# Nanobody mutations against a Sulfolobaceae SWIM-type domain-containing protein

The target is a SWIM-type domain-containing protein from Sulfolobaceae.

Target sequence: MKRGWLFDFGKNIREEIDDGRASRGREYVRNGAVRKIEINPGKIAAQVSGTKLYDVNIYGNTLSEEDKRKVINIINKKGYLSSLLSYKFPTSIIDDLDEEGIELIPRNLSYECTCPDYQRPCKHIYAVYLTAYDIISNNPLLLFKFLGINKEELIYEKGQKIMQEISVKDFQRKYEFPSIKFVNAKPWNKFGNDKEVVKHMYMLIMKTAERKIDELK

Starting nanobody, numbered sequentially along the chain: QVQLQESGGGLVQPGGSLRLSCAASGFTDSFRVMGWFRQAPGKEREFVAASYLLSGRTNYADSVKGRFTISTDNAKNTVYLQMNSLNSGDTAVYYCAAAEGLRGRFLNPSAYEYWGQGTQVTVSS

Predicted structure:
Amino acid sequence: MKRGWLFDFGKNIREEIDDGRASRGREYVRNGAVRKIEINPGKIAAQVSGTKLYDVNIYGNTLSEEDKRKVINIINKKGYLSSLLSYKFPTSIIDDLDEEGIELIPRNLSYECTCPDYQRPCKHIYAVYLTAYDIISNNPLLLFKFLGINKEELIYEKGQKIMQEISVKDFQRKYEFPSIKFVNAKPWNKFGNDKEVVKHMYMLIMKTAERKIDELK
Amino acid sequence: QVQLQESGGGLVQPGGSLRLSCAASGFTDSFRVMGWFRQAPGKEREFVAASYLLSGRTNYADSVKGRFTISTDNAKNTVYLQMNSLNSGDTAVYYCAAAEGLRGRFLNPSAYEYWGQGTQVTVSS
């Protein structure tokens, strides 16, 4: 099997399923039977159209607050954010986080399904797993969401650092406050092509600058 | 079944060099890191070096840093330890080890899931 960056994700499910159920699970995926898939912190939820409509949940652990900070710090320190927002996974992040004691790619996931099959994982669980695997492979930020790191936490930390640097320059007591008050949108190009990230950082900068200006009045 | 097989041990004079090899066989697709430990008679097994297989990041024990170099050949699932400027303190059985992830515990033998049988390195005049 070819080694991709997500290869170890939920590998217990691949190892536990028998060949017959795995084959039927792949058929469900090909036929579009997996519906309404949502990837949330610690939970992947979907519906699978079979004889009836079955609910499937796949669970994993979210990161502690301490580990989330380590992840965010490494992403910022190594400049991984722009790659992640461009849907490219920076493979070295796995090793960087392992050195900090963090398992980025969870190998063991738990699961449940409302179908009557006694054997688990059933073909419905496997179909959802394959669908989630494909979705996360194409959008690495969903892995971080599954681990409990929301997009705002990534953007806020980056925007907060920028605002702190600007605040130091703008509030030196020996100098007049700059007349350019963060209205220049040119920083958009410095953060790449993800307009949502740049827009959010710009809004954080403007809100912080407005508060500091009010403090001077 | 996963197996690790060391080779390249032997007798060498002080100041000499040896190159150890460790070939992994079986289902190794989940390996993230491979490394080397050593054990002198009457002593605890101690960390020597480790390498992450994808990034190539390395860690060394202070006692070998600058003298030993770990490297990998991922196409052959093989890790190497080049040992230069050997001295009598390097005499030990050298063990190859591998893990699916260390979570920062690279010094701790219990973090490694797979082990070889060991190869003897003896440094004497």

All structures and binding outcomes here are computed, and none has been measured.

## F31L and S55T

The first candidate changes Phe31 in CDR1 and Ser55 in CDR2. The starting nanobody cannot be placed reliably on the target, so neither has defined contacts.

The predicted effect is positive. Thr55 rests against the target's Ser92 and Asp95 and hydrogen-bonds to Asp95, including through backbone, while Leu31 finds no consistent partner. Threonine's extra methyl may help seat the loop, though neither mutation is tested alone. This candidate becomes the template, the leading design on which later mutations are made and judged.

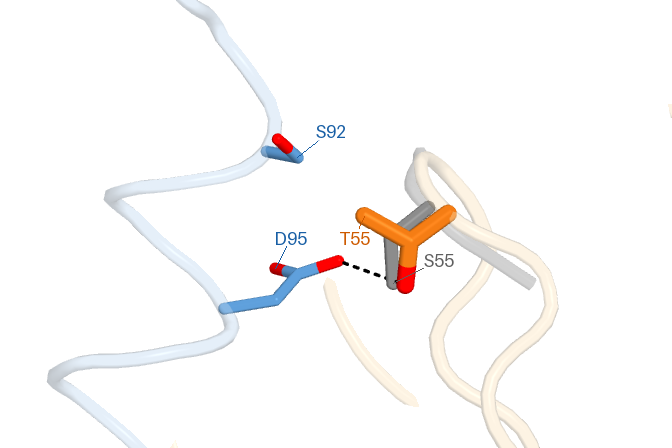
S55T beside the target's Ser92 and Asp95, with the old side chain gray, the new one orange and target residues blue. These views use one predicted model apiece and draw its polar contacts as dashes; the text follows the consensus of the predictions, so the two can differ.

## R57H and E100L

Arg57 in CDR2 forms a salt bridge with the target's Asp96, touches Glu99 and lies near the like-charged Lys78. The binder's Glu100, in CDR3, pairs with the target's Lys11 and Arg107 and has a backbone hydrogen bond to the latter.

Predicted binding is far weaker, and the model cannot settle on an arrangement. Both mutations remove charges that complement the target, so either could be responsible.

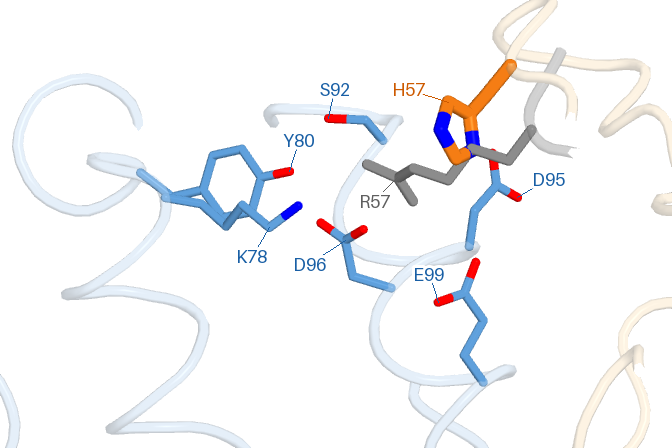
R57H with target residues including Lys78, Asp96 and Glu99.

## Y52G and T55S

In CDR2, Tyr52 lies across the target's Asp95, Asp98 and Glu99, hydrogen-bonding to Asp98. Thr55, which returns to serine here, contacts the target's Ser92 and Asp95.

The result is a large predicted loss, with no dependable placement. Removing the tyrosine side chain and the threonine methyl probably leaves too little surface against the target helix.

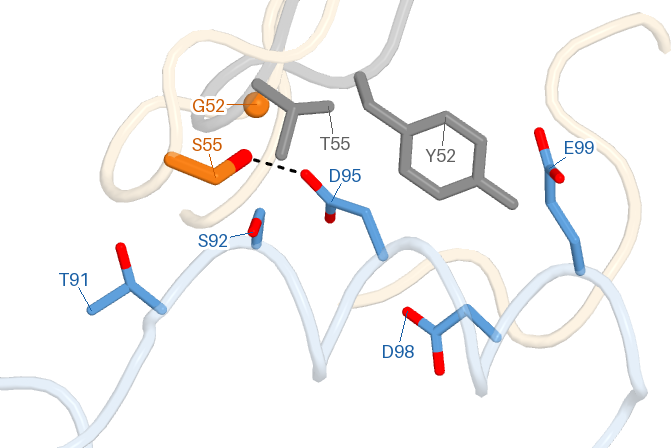
Y52G and T55S near the target's Ser92, Asp95, Asp98 and Glu99.

## L54F and G104R

Leu54 in CDR2 leans on the target's Thr91. Gly104 in CDR3 shares a main-chain hydrogen bond with the target's Asp98.

This candidate is predicted to bind much worse, and its position becomes uncertain. Arginine may crowd a close backbone approach that glycine allows, but its effect cannot be separated from that of the phenylalanine.

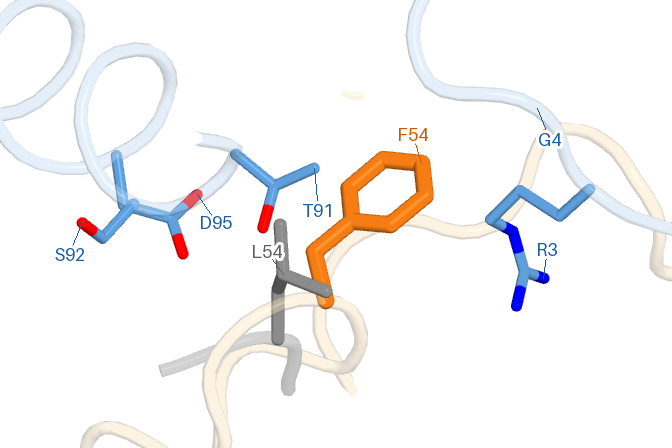
L54F with the target's Arg3, Thr91, Ser92 and Asp95.

## G101L

The binder's Gly101, in CDR3, only grazes the target's Asp98 and Arg107.

Leucine here is predicted to destabilize the complex severely, leaving no credible binding mode. Such light contacts do not explain the loss, so the loop may need glycine's small size or backbone freedom.

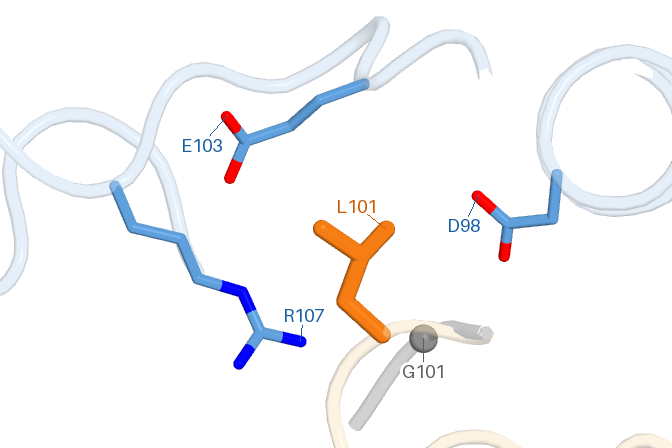
G101L near the target's Asp98, Glu103 and Arg107.

## L54Y

Leu54, the CDR2 residue against the target's Thr91, becomes tyrosine.

Predicted binding is essentially unchanged, although Tyr54 keeps no lasting contact with the target. An aromatic ring is apparently tolerated here, which casts some suspicion on G104R in the earlier pair. The template keeps leucine.

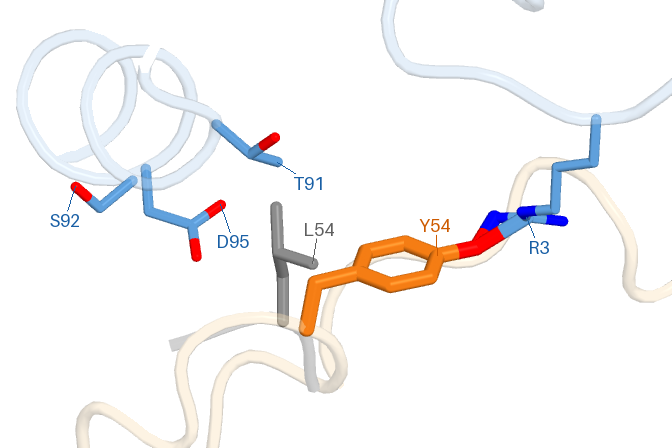
L54Y with the target's Arg3, Thr91, Ser92 and Asp95.

## T28Q and R103Y

Thr28 in CDR1 has no regular partner. Arg103 in CDR3 forms a salt bridge with the target's Glu103, touches its Gly101 and makes a backbone hydrogen bond to its Asp98.

The predicted effect is strongly negative, and the nanobody no longer docks convincingly. Losing the arginine's charge and reach is the likelier cause, though T28Q may contribute.

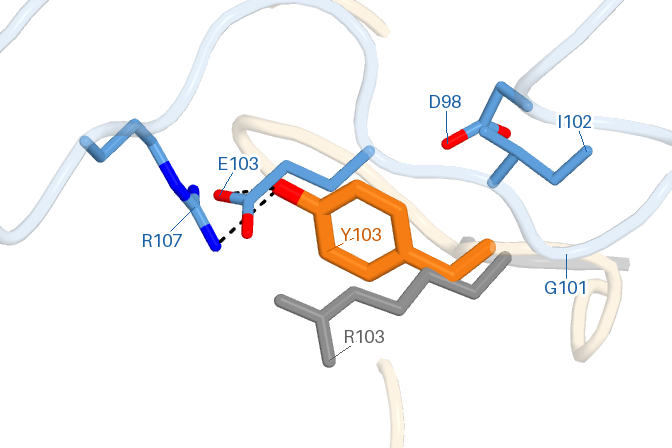
R103Y with the target's Asp98, Gly101, Glu103 and Arg107.

## R103N

The binder's Arg103, paired with the target's Glu103, now changes alone to a short, neutral amide.

Again there is a large predicted loss and no reliable placement. This isolates the position and suggests that polarity alone cannot replace a long, positive side chain beside this acidic loop.

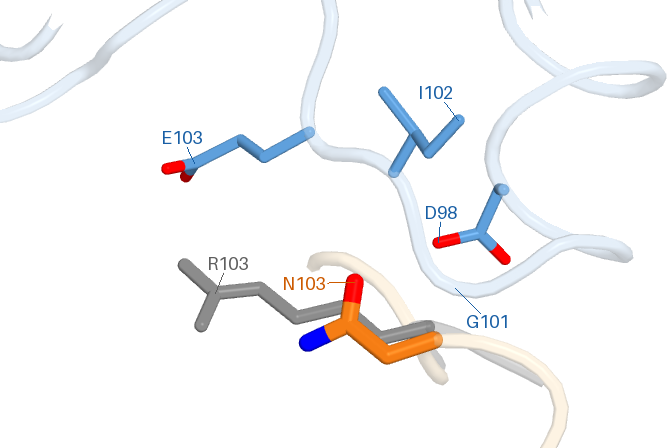
R103N with the target's Asp98, Gly101, Ile102 and Glu103.

## Y52H

Histidine replaces the binder's Tyr52, which covers the target's Asp95, Asp98 and Glu99.

The candidate is predicted to bind far worse, with its orientation unresolved. Keeping a ring is evidently not enough. The shorter, mostly uncharged histidine may fail to reach the carboxylates effectively.

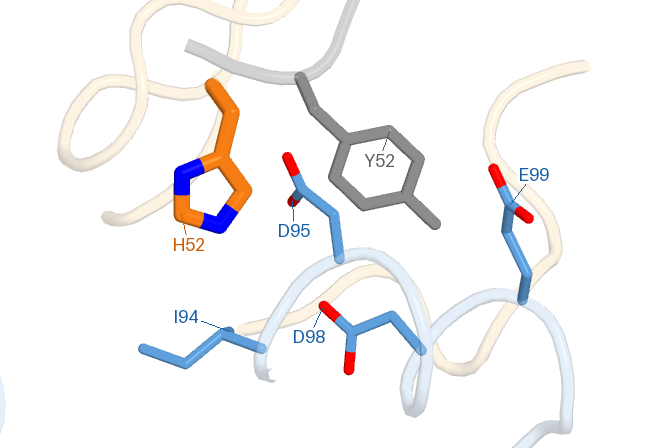
Y52H with the target's Ile94, Asp95, Asp98 and Glu99.

## R32D

Arg32 in CDR1 lies against the target's Ile94.

Reversing its charge has a strongly negative predicted effect, and no trustworthy complex emerges. Aspartate lacks the long aliphatic stem that can cover isoleucine, and it is probably repelled by the target's nearby Asp8, Asp95 and Asp98.

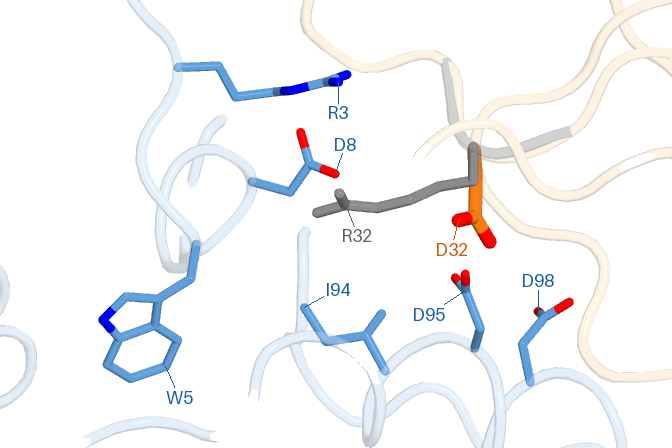
R32D overlaid on the template's pose, with the target's Asp8, Ile94, Asp95 and Asp98.

## S30E and G104H

Ser30 in CDR1 hydrogen-bonds to the target's Asp8, and Gly104 in CDR3 bonds backbone to backbone with the target's Asp98.

Predicted binding is much weaker, and the nanobody's position is again undetermined. Glutamate could repel Asp8, and histidine could obstruct the main-chain approach. The pair does not show which matters more.

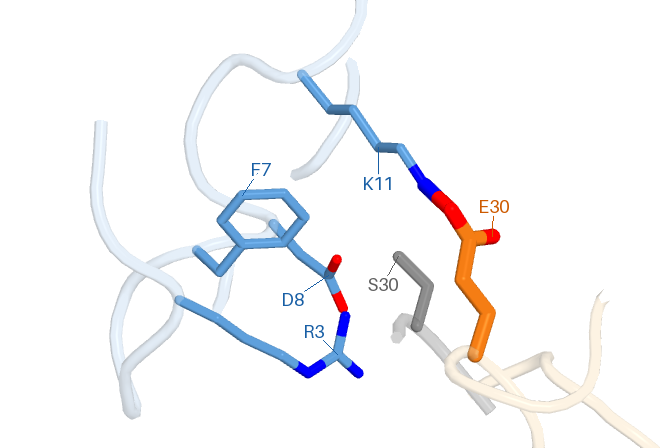
S30E with the target's Arg3, Phe7, Asp8 and Lys11.

## R105H

Arg105 in CDR3 makes no persistent contact with the target.

Histidine brings a large predicted gain, and this candidate becomes the template. His105 itself only brushes the target's Glu99, but other contacts shift. The binder's Arg32 gains a salt bridge to Asp98 while coming near the like-charged Arg107. The binder's Tyr52 moves its hydrogen bond from Asp98 to Glu99 and loses its close packing with both. The benefit therefore looks indirect, perhaps because the loops settle differently.

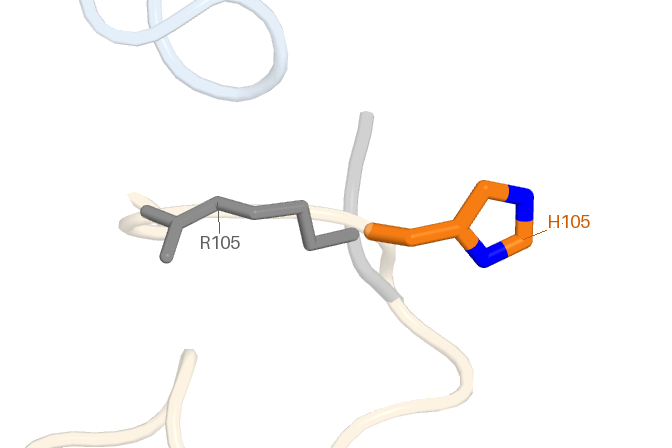
R105H with the old binder overlaid on the new pose and no target residue close enough to draw.

## L102G

Leu102 in CDR3 rests on the target's Glu99.

Glycine is predicted to destabilize the complex, so the template stays. Yet the binder's Gly102 and Gly104 gain backbone hydrogen bonds to the target's Asp98, His105 gains one to Glu99, and Thr55 gains a hydrogen bond to Asp95 while leaving Ser92. In this setting, the new bonds may not make up for the lost leucine contact and added flexibility.

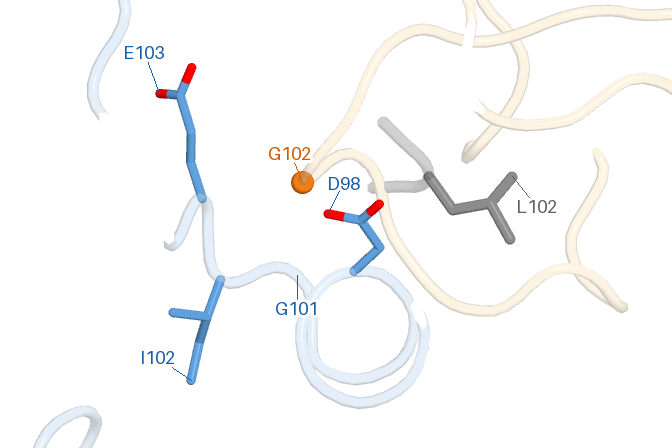
L102G with the old binder overlaid on the new pose, near the target's Asp98, Gly101 and Glu103.

## Y52K and L102G

The binder's Tyr52 now touches the target's Asp95 and hydrogen-bonds to Glu99. It becomes lysine, while Leu102, also against Glu99, again becomes glycine.

Together the mutations are predicted to stabilize the complex, and both enter the template. Lys52 lies along the target's Asp95 and Glu99 and forms a salt bridge with Glu99. The binder's Gly102 and Gly104 make backbone bonds to Asp98, and Thr55 adds contact with Asp95. The binder's Glu100 loses its backbone bond to the target's Arg107, and Arg32 moves away from that same positive residue.

Since L102G alone is a predicted loss, lysine makes the difference, probably by combining reach with a complementary charge. Whether it would also help with Leu102 present is untested.

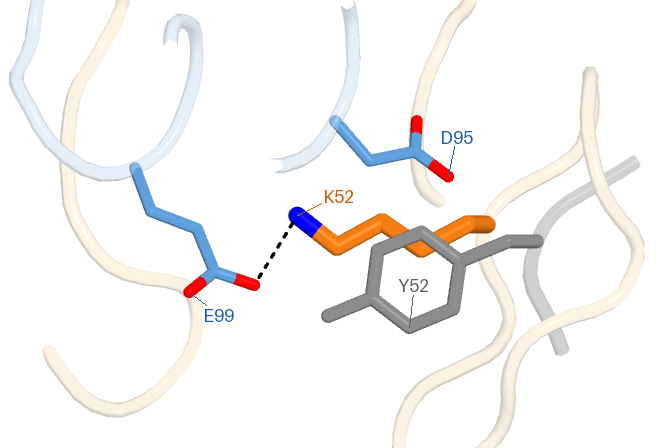
Y52K beside the target's Asp95 and Glu99.

## L54I

In this template, Leu54 of CDR2 touches the target's Thr91 and Ile94.

Its isomer is predicted to bind far worse. Ile54 keeps the contact with Ile94, but both it and the binder's Thr55 lose Thr91. Branching next to the backbone may shift the loop. That would fit the earlier tolerance of tyrosine, which lacks this branch, although the template was different then.

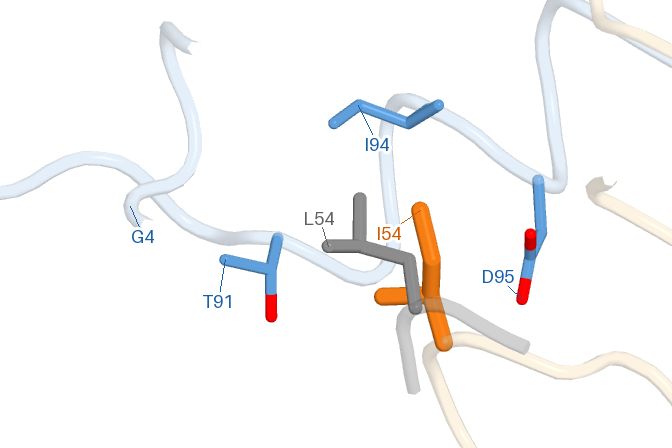
L54I with the target's Gly4, Thr91, Ile94 and Asp95.

## L31A and G102D

Leu31 in CDR1 makes only glancing contact with the target's Arg3. Gly102 in CDR3 has a backbone hydrogen bond to the target's Asp98.

The outcome is a large predicted loss, with no well-defined complex. Aspartate would sit unfavorably among the target's Asp98, Glu99 and Glu103, though alanine might also weaken support for CDR1. The template is retained.

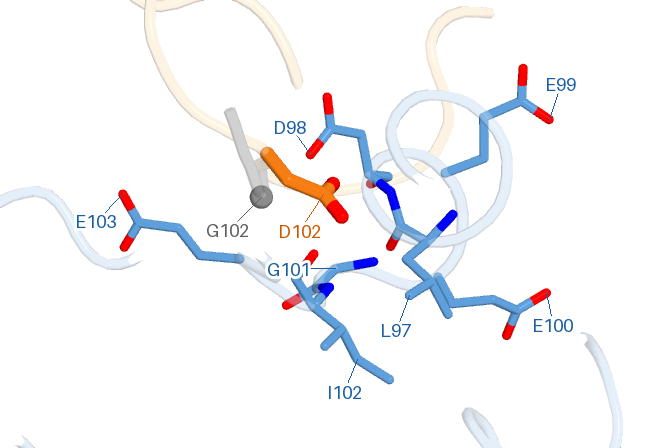
G102D overlaid on the template's pose, with target residues including Asp98, Glu99 and Glu103.

## The resulting design

The best design overall carries F31L, Y52K, S55T, L102G and R105H. Its predicted binding is far stronger than that of the starting nanobody, and the modelled interface is moderately confident.

Final sequence: QVQLQESGGGLVQPGGSLRLSCAASGFTDSLRVMGWFRQAPGKEREFVAASKLLTGRTNYADSVKGRFTISTDNAKNTVYLQMNSLNSGDTAVYYCAAAEGGRGHFLNPSAYEYWGQGTQVTVSS

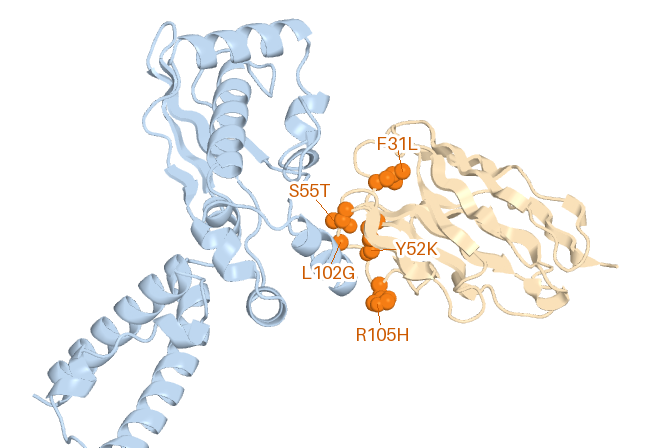
The final complex, with the target pale blue, the binder pale orange and side chains that differ from the start shown as orange spheres.

## What the predictions favor

The center of the site is the target's acidic helical stretch of Asp95, Asp96, Asp98 and Glu99, where the predictions favor long, positive binder side chains. Lys52 pairs with Glu99, Arg57 with Asp96 and Glu99, and Arg32 with Asp98 and Asp8. Positive charge does not help everywhere, since histidine is favored over arginine at binder position 105.

In CDR2, leucine at 54 fits against the target's Thr91 and Ile94, and threonine at 55 combines close contact with a hydrogen bond to Asp95. In CDR3, the backbones of Gly102, Gly104 and His105 bond to the target's Asp98 and Glu99, and Phe106 also rests on Glu99. Glycine at 102 is supported only together with Lys52. At the edges, the binder's Glu100 complements the target's Arg107, its Ser30 hydrogen-bonds to Asp8 and Lys11, and its Asp29 meets Arg3 and Phe7.

The predictions favor keeping the binder's Gly101 and Arg103, although the final contacts explain neither well, with Arg103 ending up near the target's like-charged Arg107. They argue against aspartate at binder position 32, histidine at 52 and isoleucine at 54. Acidic residues at 30 or 102 and bulky ones at 104 also look unfavorable, but that evidence comes only from paired mutations.